# Substitutions in a minibinder against a DUF211 domain-containing protein

The target was a DUF211 domain-containing protein from the TACK group.

Target sequence: MAVSIRRLVLDSLKPREISIIELSRVLCQVTGVEEVDITVTEVDAKTETIKLIIRGSNINYENLSKVMGEYGVAIRSIDEINVSKTKMVPQKK

Starting binder sequence: SEERRRRLRRLVAEYTEQIAAARRLLAQEGGGEVGPEGARFLREDLSARFLEAALARQGSRRYRLDARLRRRVEEMLRAFEEMRRTARQMLAQ

Predicted structure:
Amino acid sequence: MAVSIRRLVLDSLKPREISIIELSRVLCQVTGVEEVDITVTEVDAKTETIKLIIRGSNINYENLSKVMGEYGVAIRSIDEINVSKTKMVPQKK
Amino acid sequence: SEERRRRLRRLVAEYTEQIAAARRLLAQEGGGEVGPEGARFLREDLSARFLEAALARQGSRRYRLDARLRRRVEEMLRAFEEMRRTARQMLAQ
């Protein structure tokens, strides 16, 4: 019986020069991701603290975190997670 | 890509310098006045709004490394360390 991640709330650090518009577009392209909300919660000269809300049907956290890391975004914590059982599609014999 | 690897290498170098500067500032014992190098680090890495509030709270024209400012610099040091670690991990892949 498999489980799927439906929602993640991430507290993260972003380099100042990386656009949250571009970051949101890139993260939406990750398989299993359907929506991305990014809020800038604190701005310093070289870094921004961001809150990400990631929603989807079956989010691959390792792939998500890898894409974030490629843009220099460091995940500080997973503040919220929603997980559910994956429903099996009925099949005919 | 080679462009992403160049970005990550630049970030590692920048964070390394910021980590060193933060550590030098934090090596100061007590809550006395911050020297010129420390003041430069504060102005380049913390928000102007936070720094204005610190001067107002301290009743001073020069920054003092009181407990609250010290805690903020420690938070920034941890942030730079996390961002550097993330960038290094991406480069190792």

All structures and outcomes described here are a model's predictions and have not been checked by experiment.

## Round 1: D45E/R72P

Predicted affinity was lower with D45E/R72P, so the starting design remained the parent sequence. Binder Arg72, in helix 4, had formed salt bridges with target Glu42 and Asp44, while binder Asp45, in helix 2, only grazed the target. The variant could not be placed reliably. Proline removes the charge and tends to disrupt helices, making it the likelier culprit, although neither substitution was tested alone.

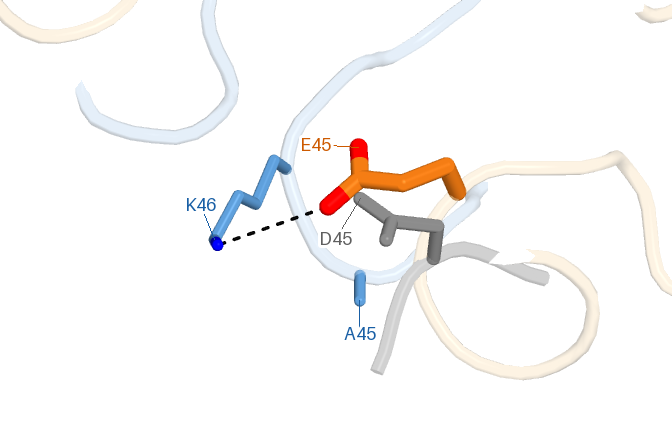
D45E beside target Ala45 and Lys46, with the old side chain in gray, the new one in orange and target residues in blue. Only one of the repeated predictions is pictured each time, with dashes for its possible hydrogen bonds; the discussion ignores those that don't recur across predictions.

## Round 2: L46F

L46F was predicted to be tolerated, with no clear gain, and was not kept. The binder's loop leucine had brushed target Asp44, and phenylalanine made similarly faint contact with target Asp44 and Ala45. The larger ring apparently found little to pack against.

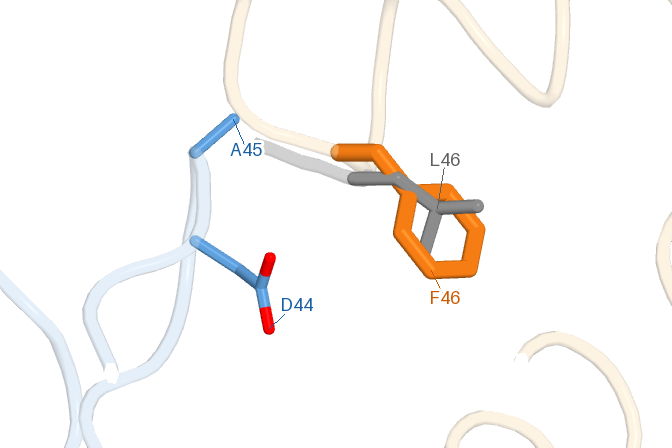
L46F beside target Asp44 and Ala45.

## Round 3: M83Q

M83Q was predicted to impair binding severely and was dropped. Binder Met83, in helix 4, had nestled against target Leu13, Lys14, Pro15 and Thr47, whereas the variant gave no dependable complex. Glutamine is similar in length, so the likely problem was a polar amide in a site suited to a flexible, nonpolar side chain.

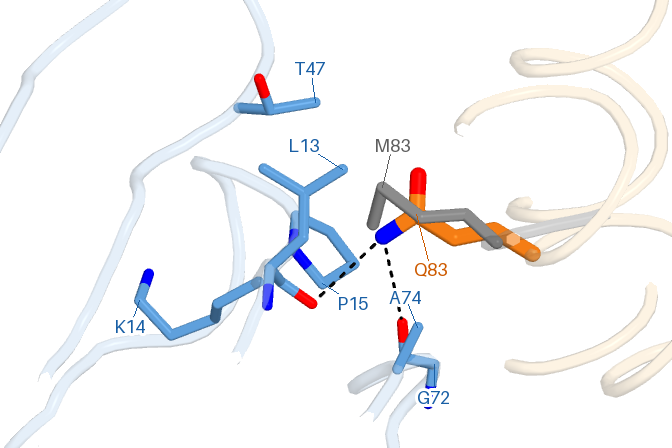
M83Q among target Leu13, Lys14, Pro15, Thr47, Gly72 and Ala74.

## Round 4: R4E/Q93M

With R4E/Q93M, predicted binding was weaker, and the parent sequence stayed. Binder Arg4, in helix 1, had paired with target Glu70 and both hydrogen-bonded to and rested on target Tyr71. The binder's terminal Gln93 hardly reached target Lys66. The variant's placement was uncertain, but repulsion between the new glutamate and target Glu70 is a plausible contributor.

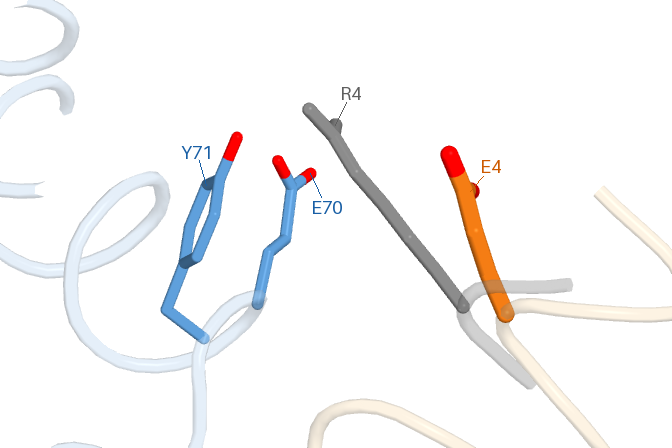
R4E near target Glu70 and Tyr71, with the variant overlaid on the earlier design's pose.

## Round 5: R7D/E44F

R7D/E44F was predicted to be damaging and was discarded. Binder Arg7, in helix 1, had lightly touched target Ile18, Glu70 and Tyr71, and binder Glu44, in helix 2, had skimmed target Ala45 and Lys46. No trustworthy arrangement emerged for the variant. An acid near target Glu70 may have been unfavorable, but such faint contacts explain little.

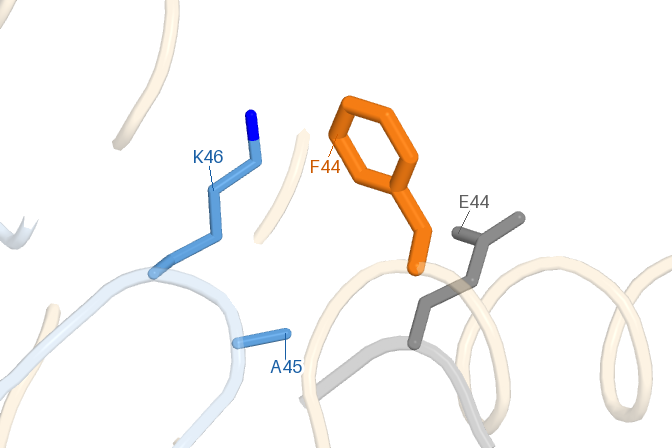
E44F beside target Ala45 and Lys46.

## Round 6: Y15I/D45H

Predicted affinity was much lower for Y15I/D45H, which was not retained. Binder Tyr15, in helix 1, had only marginal contact with target Pro15 and Gly72, as did binder Asp45 with the target loop from Asp44 to Lys46. The variant had no convincing bound position, and the old contacts do not account for so large a loss.

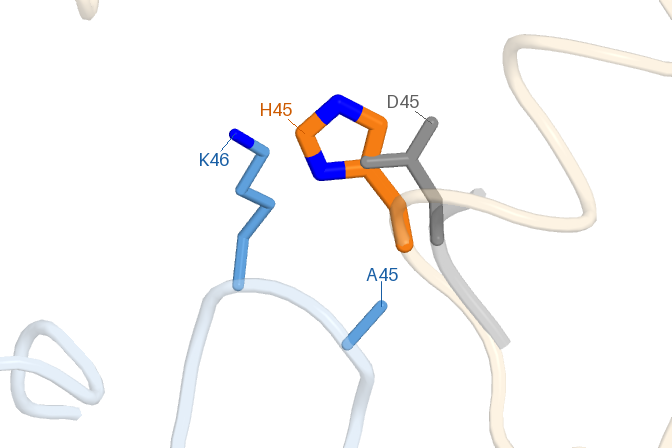
D45H beside target Ala45 and Lys46.

## Round 7: Q18R/E44S

Q18R/E44S left predicted binding about the same, so the parent sequence stood. Binder Gln18, in helix 1, had leaned on target Lys46; arginine found no lasting contact, and binder Ser44 stayed peripheral. Binder Ser47 lost its backbone hydrogen bond to target Asp44, while target Lys46 gained a salt bridge from binder Glu14 and packing from binder Phe80. These changes may have cancelled out.

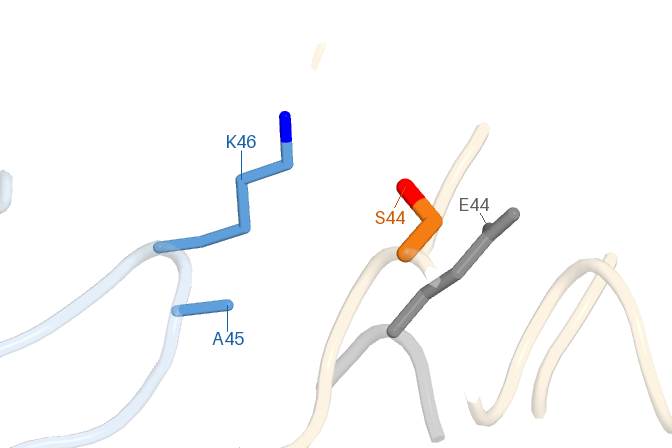
E44S beside target Ala45 and Lys46.

## Round 8: D45S

D45S was predicted to improve binding and entered the parent sequence. Like the aspartate, serine only brushed the target loop at Asp44 and Ala45, while elsewhere binder Arg7 settled against target Ile18. A small, neutral side chain may have eased repulsion from target Asp44 without crowding the loop, though the direct contacts changed little.

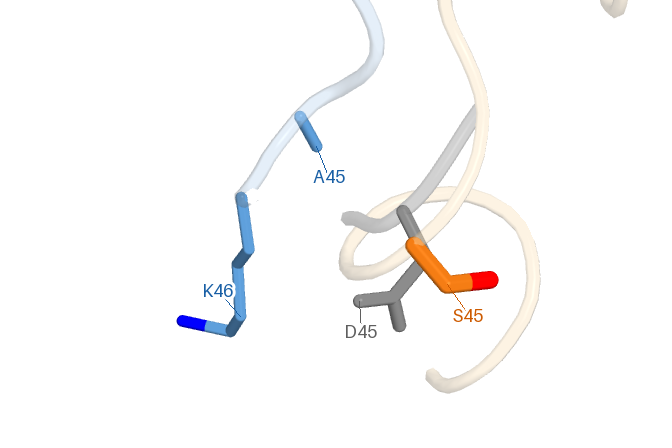
D45S beside target Ala45 and Lys46.

## Round 9: S45T/L46M

Predicted binding was far weaker with S45T/L46M, and the pair was dropped. Binder Thr45 gained a main-chain hydrogen bond with the backbone of target Ala45, while binder Met46, like leucine, scarcely touched target Asp44 and Ala45. These contacts do not explain the loss. Threonine's branching might have strained the end of helix 2, but its effect was not isolated.

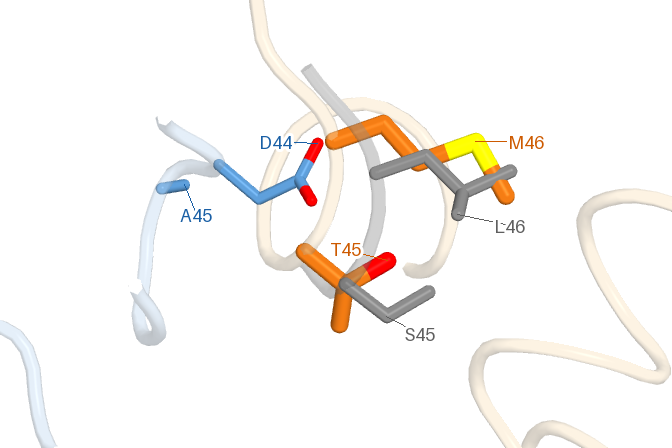
S45T/L46M beside target Asp44 and Ala45.

## Round 10: E82L

Predicted affinity was much higher with E82L, which joined D45S in the parent sequence. Binder Glu82, in helix 4, had made only glancing contact with target Ala74 and Ile75. Leucine packed against Ala74 and Arg76 on that target strand. Despite the arginine's charge, this patch seemed to prefer a hydrophobic partner, perhaps because alanine and the arginine's carbon chain offer nonpolar surface.

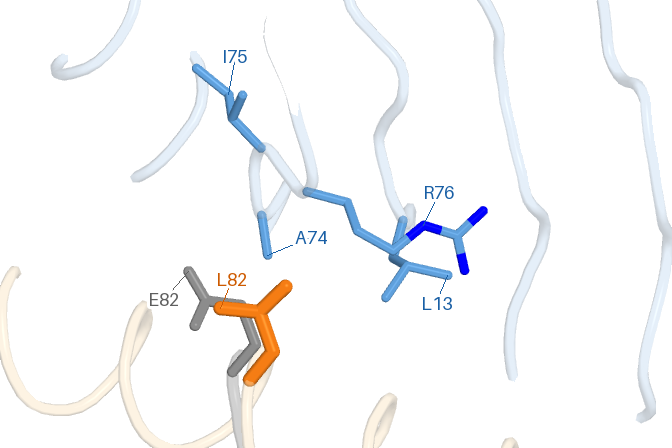
E82L near target Leu13, Ala74, Ile75 and Arg76.

## Round 11: S47N/M76H

S47N/M76H was predicted to impair binding and was set aside. In the binder's loop, Asn47 kept serine's backbone hydrogen bond to target Asp44, packed against that residue and bonded to the backbone of target Val43. In helix 4, binder His76 kept methionine's packing on target Asp44 and added a hydrogen bond to it. The new bonds may not have repaid the cost of stripping water from polar groups.

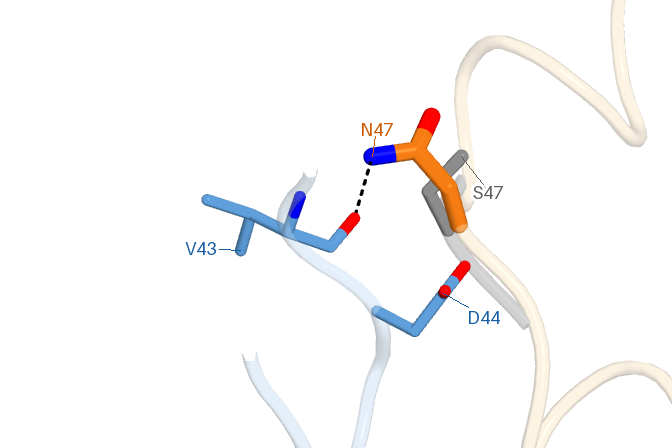
S47N beside target Val43 and Asp44.

## Round 12: R7P

Predicted affinity was essentially unchanged by R7P, which was not adopted. Binder Arg7 had rested on target Ile18, and proline made no persistent contact. That packing therefore appeared dispensable, and a proline may have been easier to accommodate this early in helix 1.

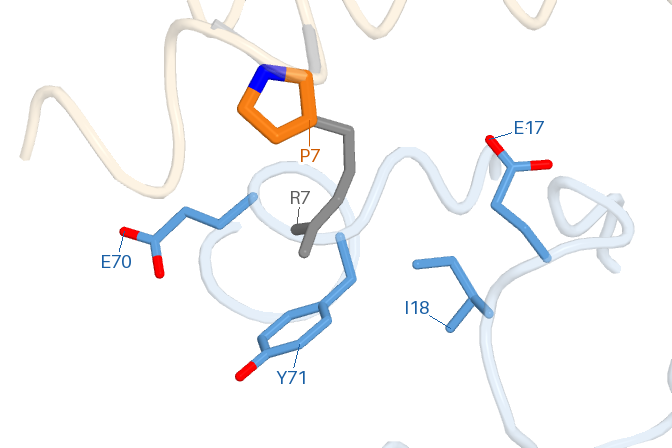
R7P near target Glu17, Ile18, Glu70 and Tyr71.

## Round 13: R72N/L82D

R72N/L82D was predicted to be highly damaging and was discarded. Binder Asn72 lost the salt bridges to target Glu42 and Asp44, and binder Asp82 traded leucine's packing for a faint touch on target Ala74. A backbone hydrogen bond that had by then formed between binder Ser45 and target Ala45 also disappeared, although binder Arg7 gained contact with target Tyr71. Losing charge pairing and nonpolar packing probably both mattered.

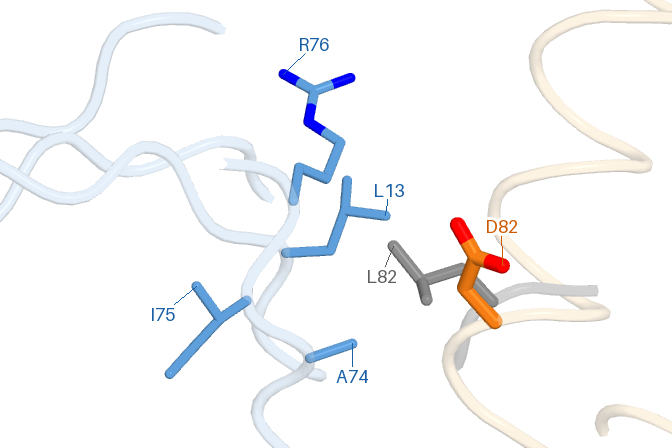
L82D near target Leu13, Ala74, Ile75 and Arg76.

## Round 14: F80Y/M90A

F80Y/M90A was predicted to be advantageous, and both substitutions were carried forward. Each loosened a helix 4 contact. Binder Phe80 had packed against target Thr47, and binder Met90 against target Lys66, Gly69 and Glu70, but their replacements only skimmed the surface. Meanwhile, binder Leu8 came to rest on target Glu70, and binder Gln93 on target Lys66. Less bulk at position 90 may have let these residues settle, though neither substitution can be credited alone.

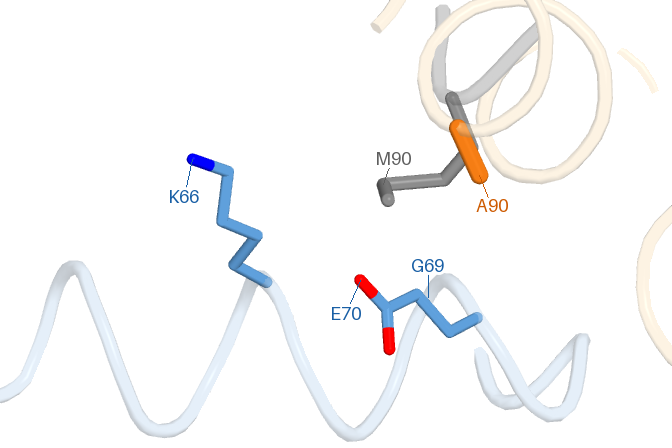
M90A near target Lys66, Gly69 and Glu70.

## Round 15: R10Y/S47Y

R10Y/S47Y gave weaker predicted binding, leaving the parent sequence unchanged. Binder Arg10, in helix 1, had formed a salt bridge with target Glu17, and tyrosine held no stable contact. Binder Tyr47 kept the backbone hydrogen bond to target Asp44 and added packing on target Val43. Binder Arg4 also packed against target Glu70, and binder Glu14 paired with target Lys46. The lost salt bridge may have outweighed these additions.

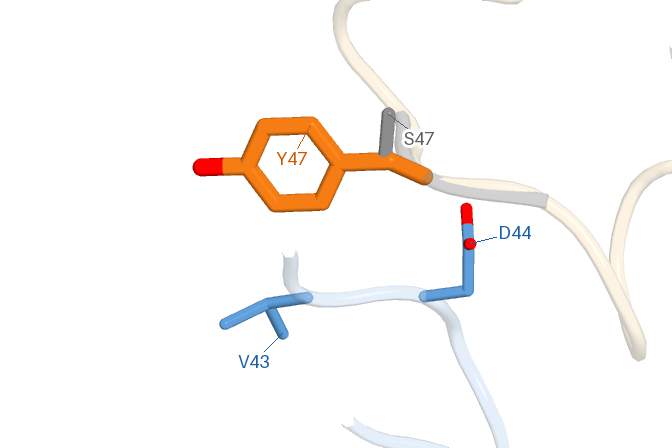
S47Y beside target Val43 and Asp44.

## Round 16: Q18M/A90L

With Q18M/A90L, predicted affinity was far lower, and the pair was not kept. Binder Met18 lay against target Lys46 as glutamine had. Binder Leu90 packed against target Lys66, Gly69 and Glu70, but binder Gln93 lost its packing on that lysine and binder Arg10 lost its salt bridge. New bonds from binder Arg7 to the target Glu70 backbone and from binder Glu14 to target Lys46 apparently did not compensate. Renewed bulk at position 90 may have shifted the binder, though that effect was not isolated.

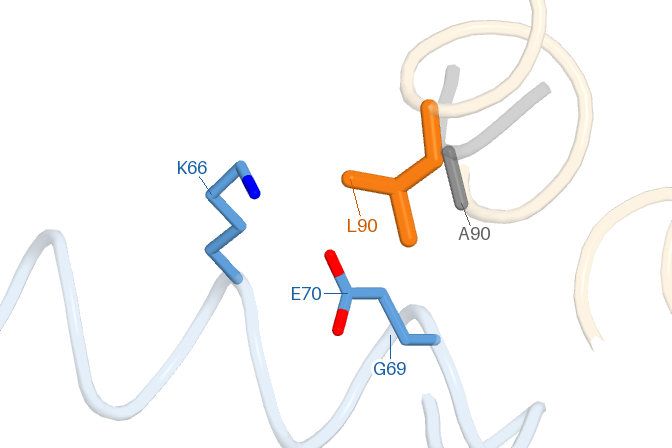
A90L near target Lys66, Gly69 and Glu70.

## The best design and what the predictions favor

The best design carried D45S/F80Y/E82L/M90A. Its predicted binding was much stronger than that of the starting design, and its interface was modelled with confidence.

Final sequence: SEERRRRLRRLVAEYTEQIAAARRLLAQEGGGEVGPEGARFLRESLSARFLEAALARQGSRRYRLDARLRRRVEEMLRAYELMRRTARQALAQ

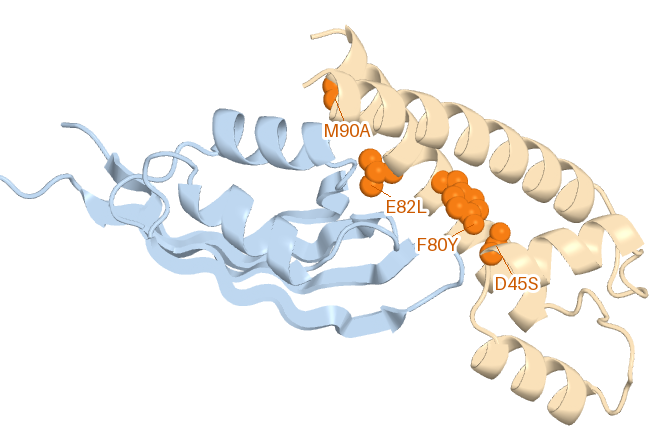
The whole final complex, with the target in pale blue, the binder in pale orange and side chains that differ from the start as orange spheres.

The predictions favor a largely nonpolar face on binder helix 4. The clearest evidence was for binder Met83, against target Leu13, Lys14, Pro15 and Thr47, and binder Leu82, against target Ala74 and Arg76. Binder Met76, Ala79 and Thr86 completed that face.

Around it, they favor arginines: binder Arg72 for target Glu42 and Asp44, binder Arg10 for target Glu17, and binder Arg4 for target Tyr71, although each was only replaced alongside another substitution. Beside the target's Asp44 and Ala45, they favor small, neutral residues such as binder Ser45 and Ser47, which made backbone hydrogen bonds. They also favor a small Ala90 on the binder, at least together with Tyr80.

They argue against polar or acidic side chains at binder positions 82 and 83, against removing those arginines and, more tentatively, against bulk at positions 45 and 90. Added contacts alone were a poor guide, since several variants gained them while predicted binding weakened.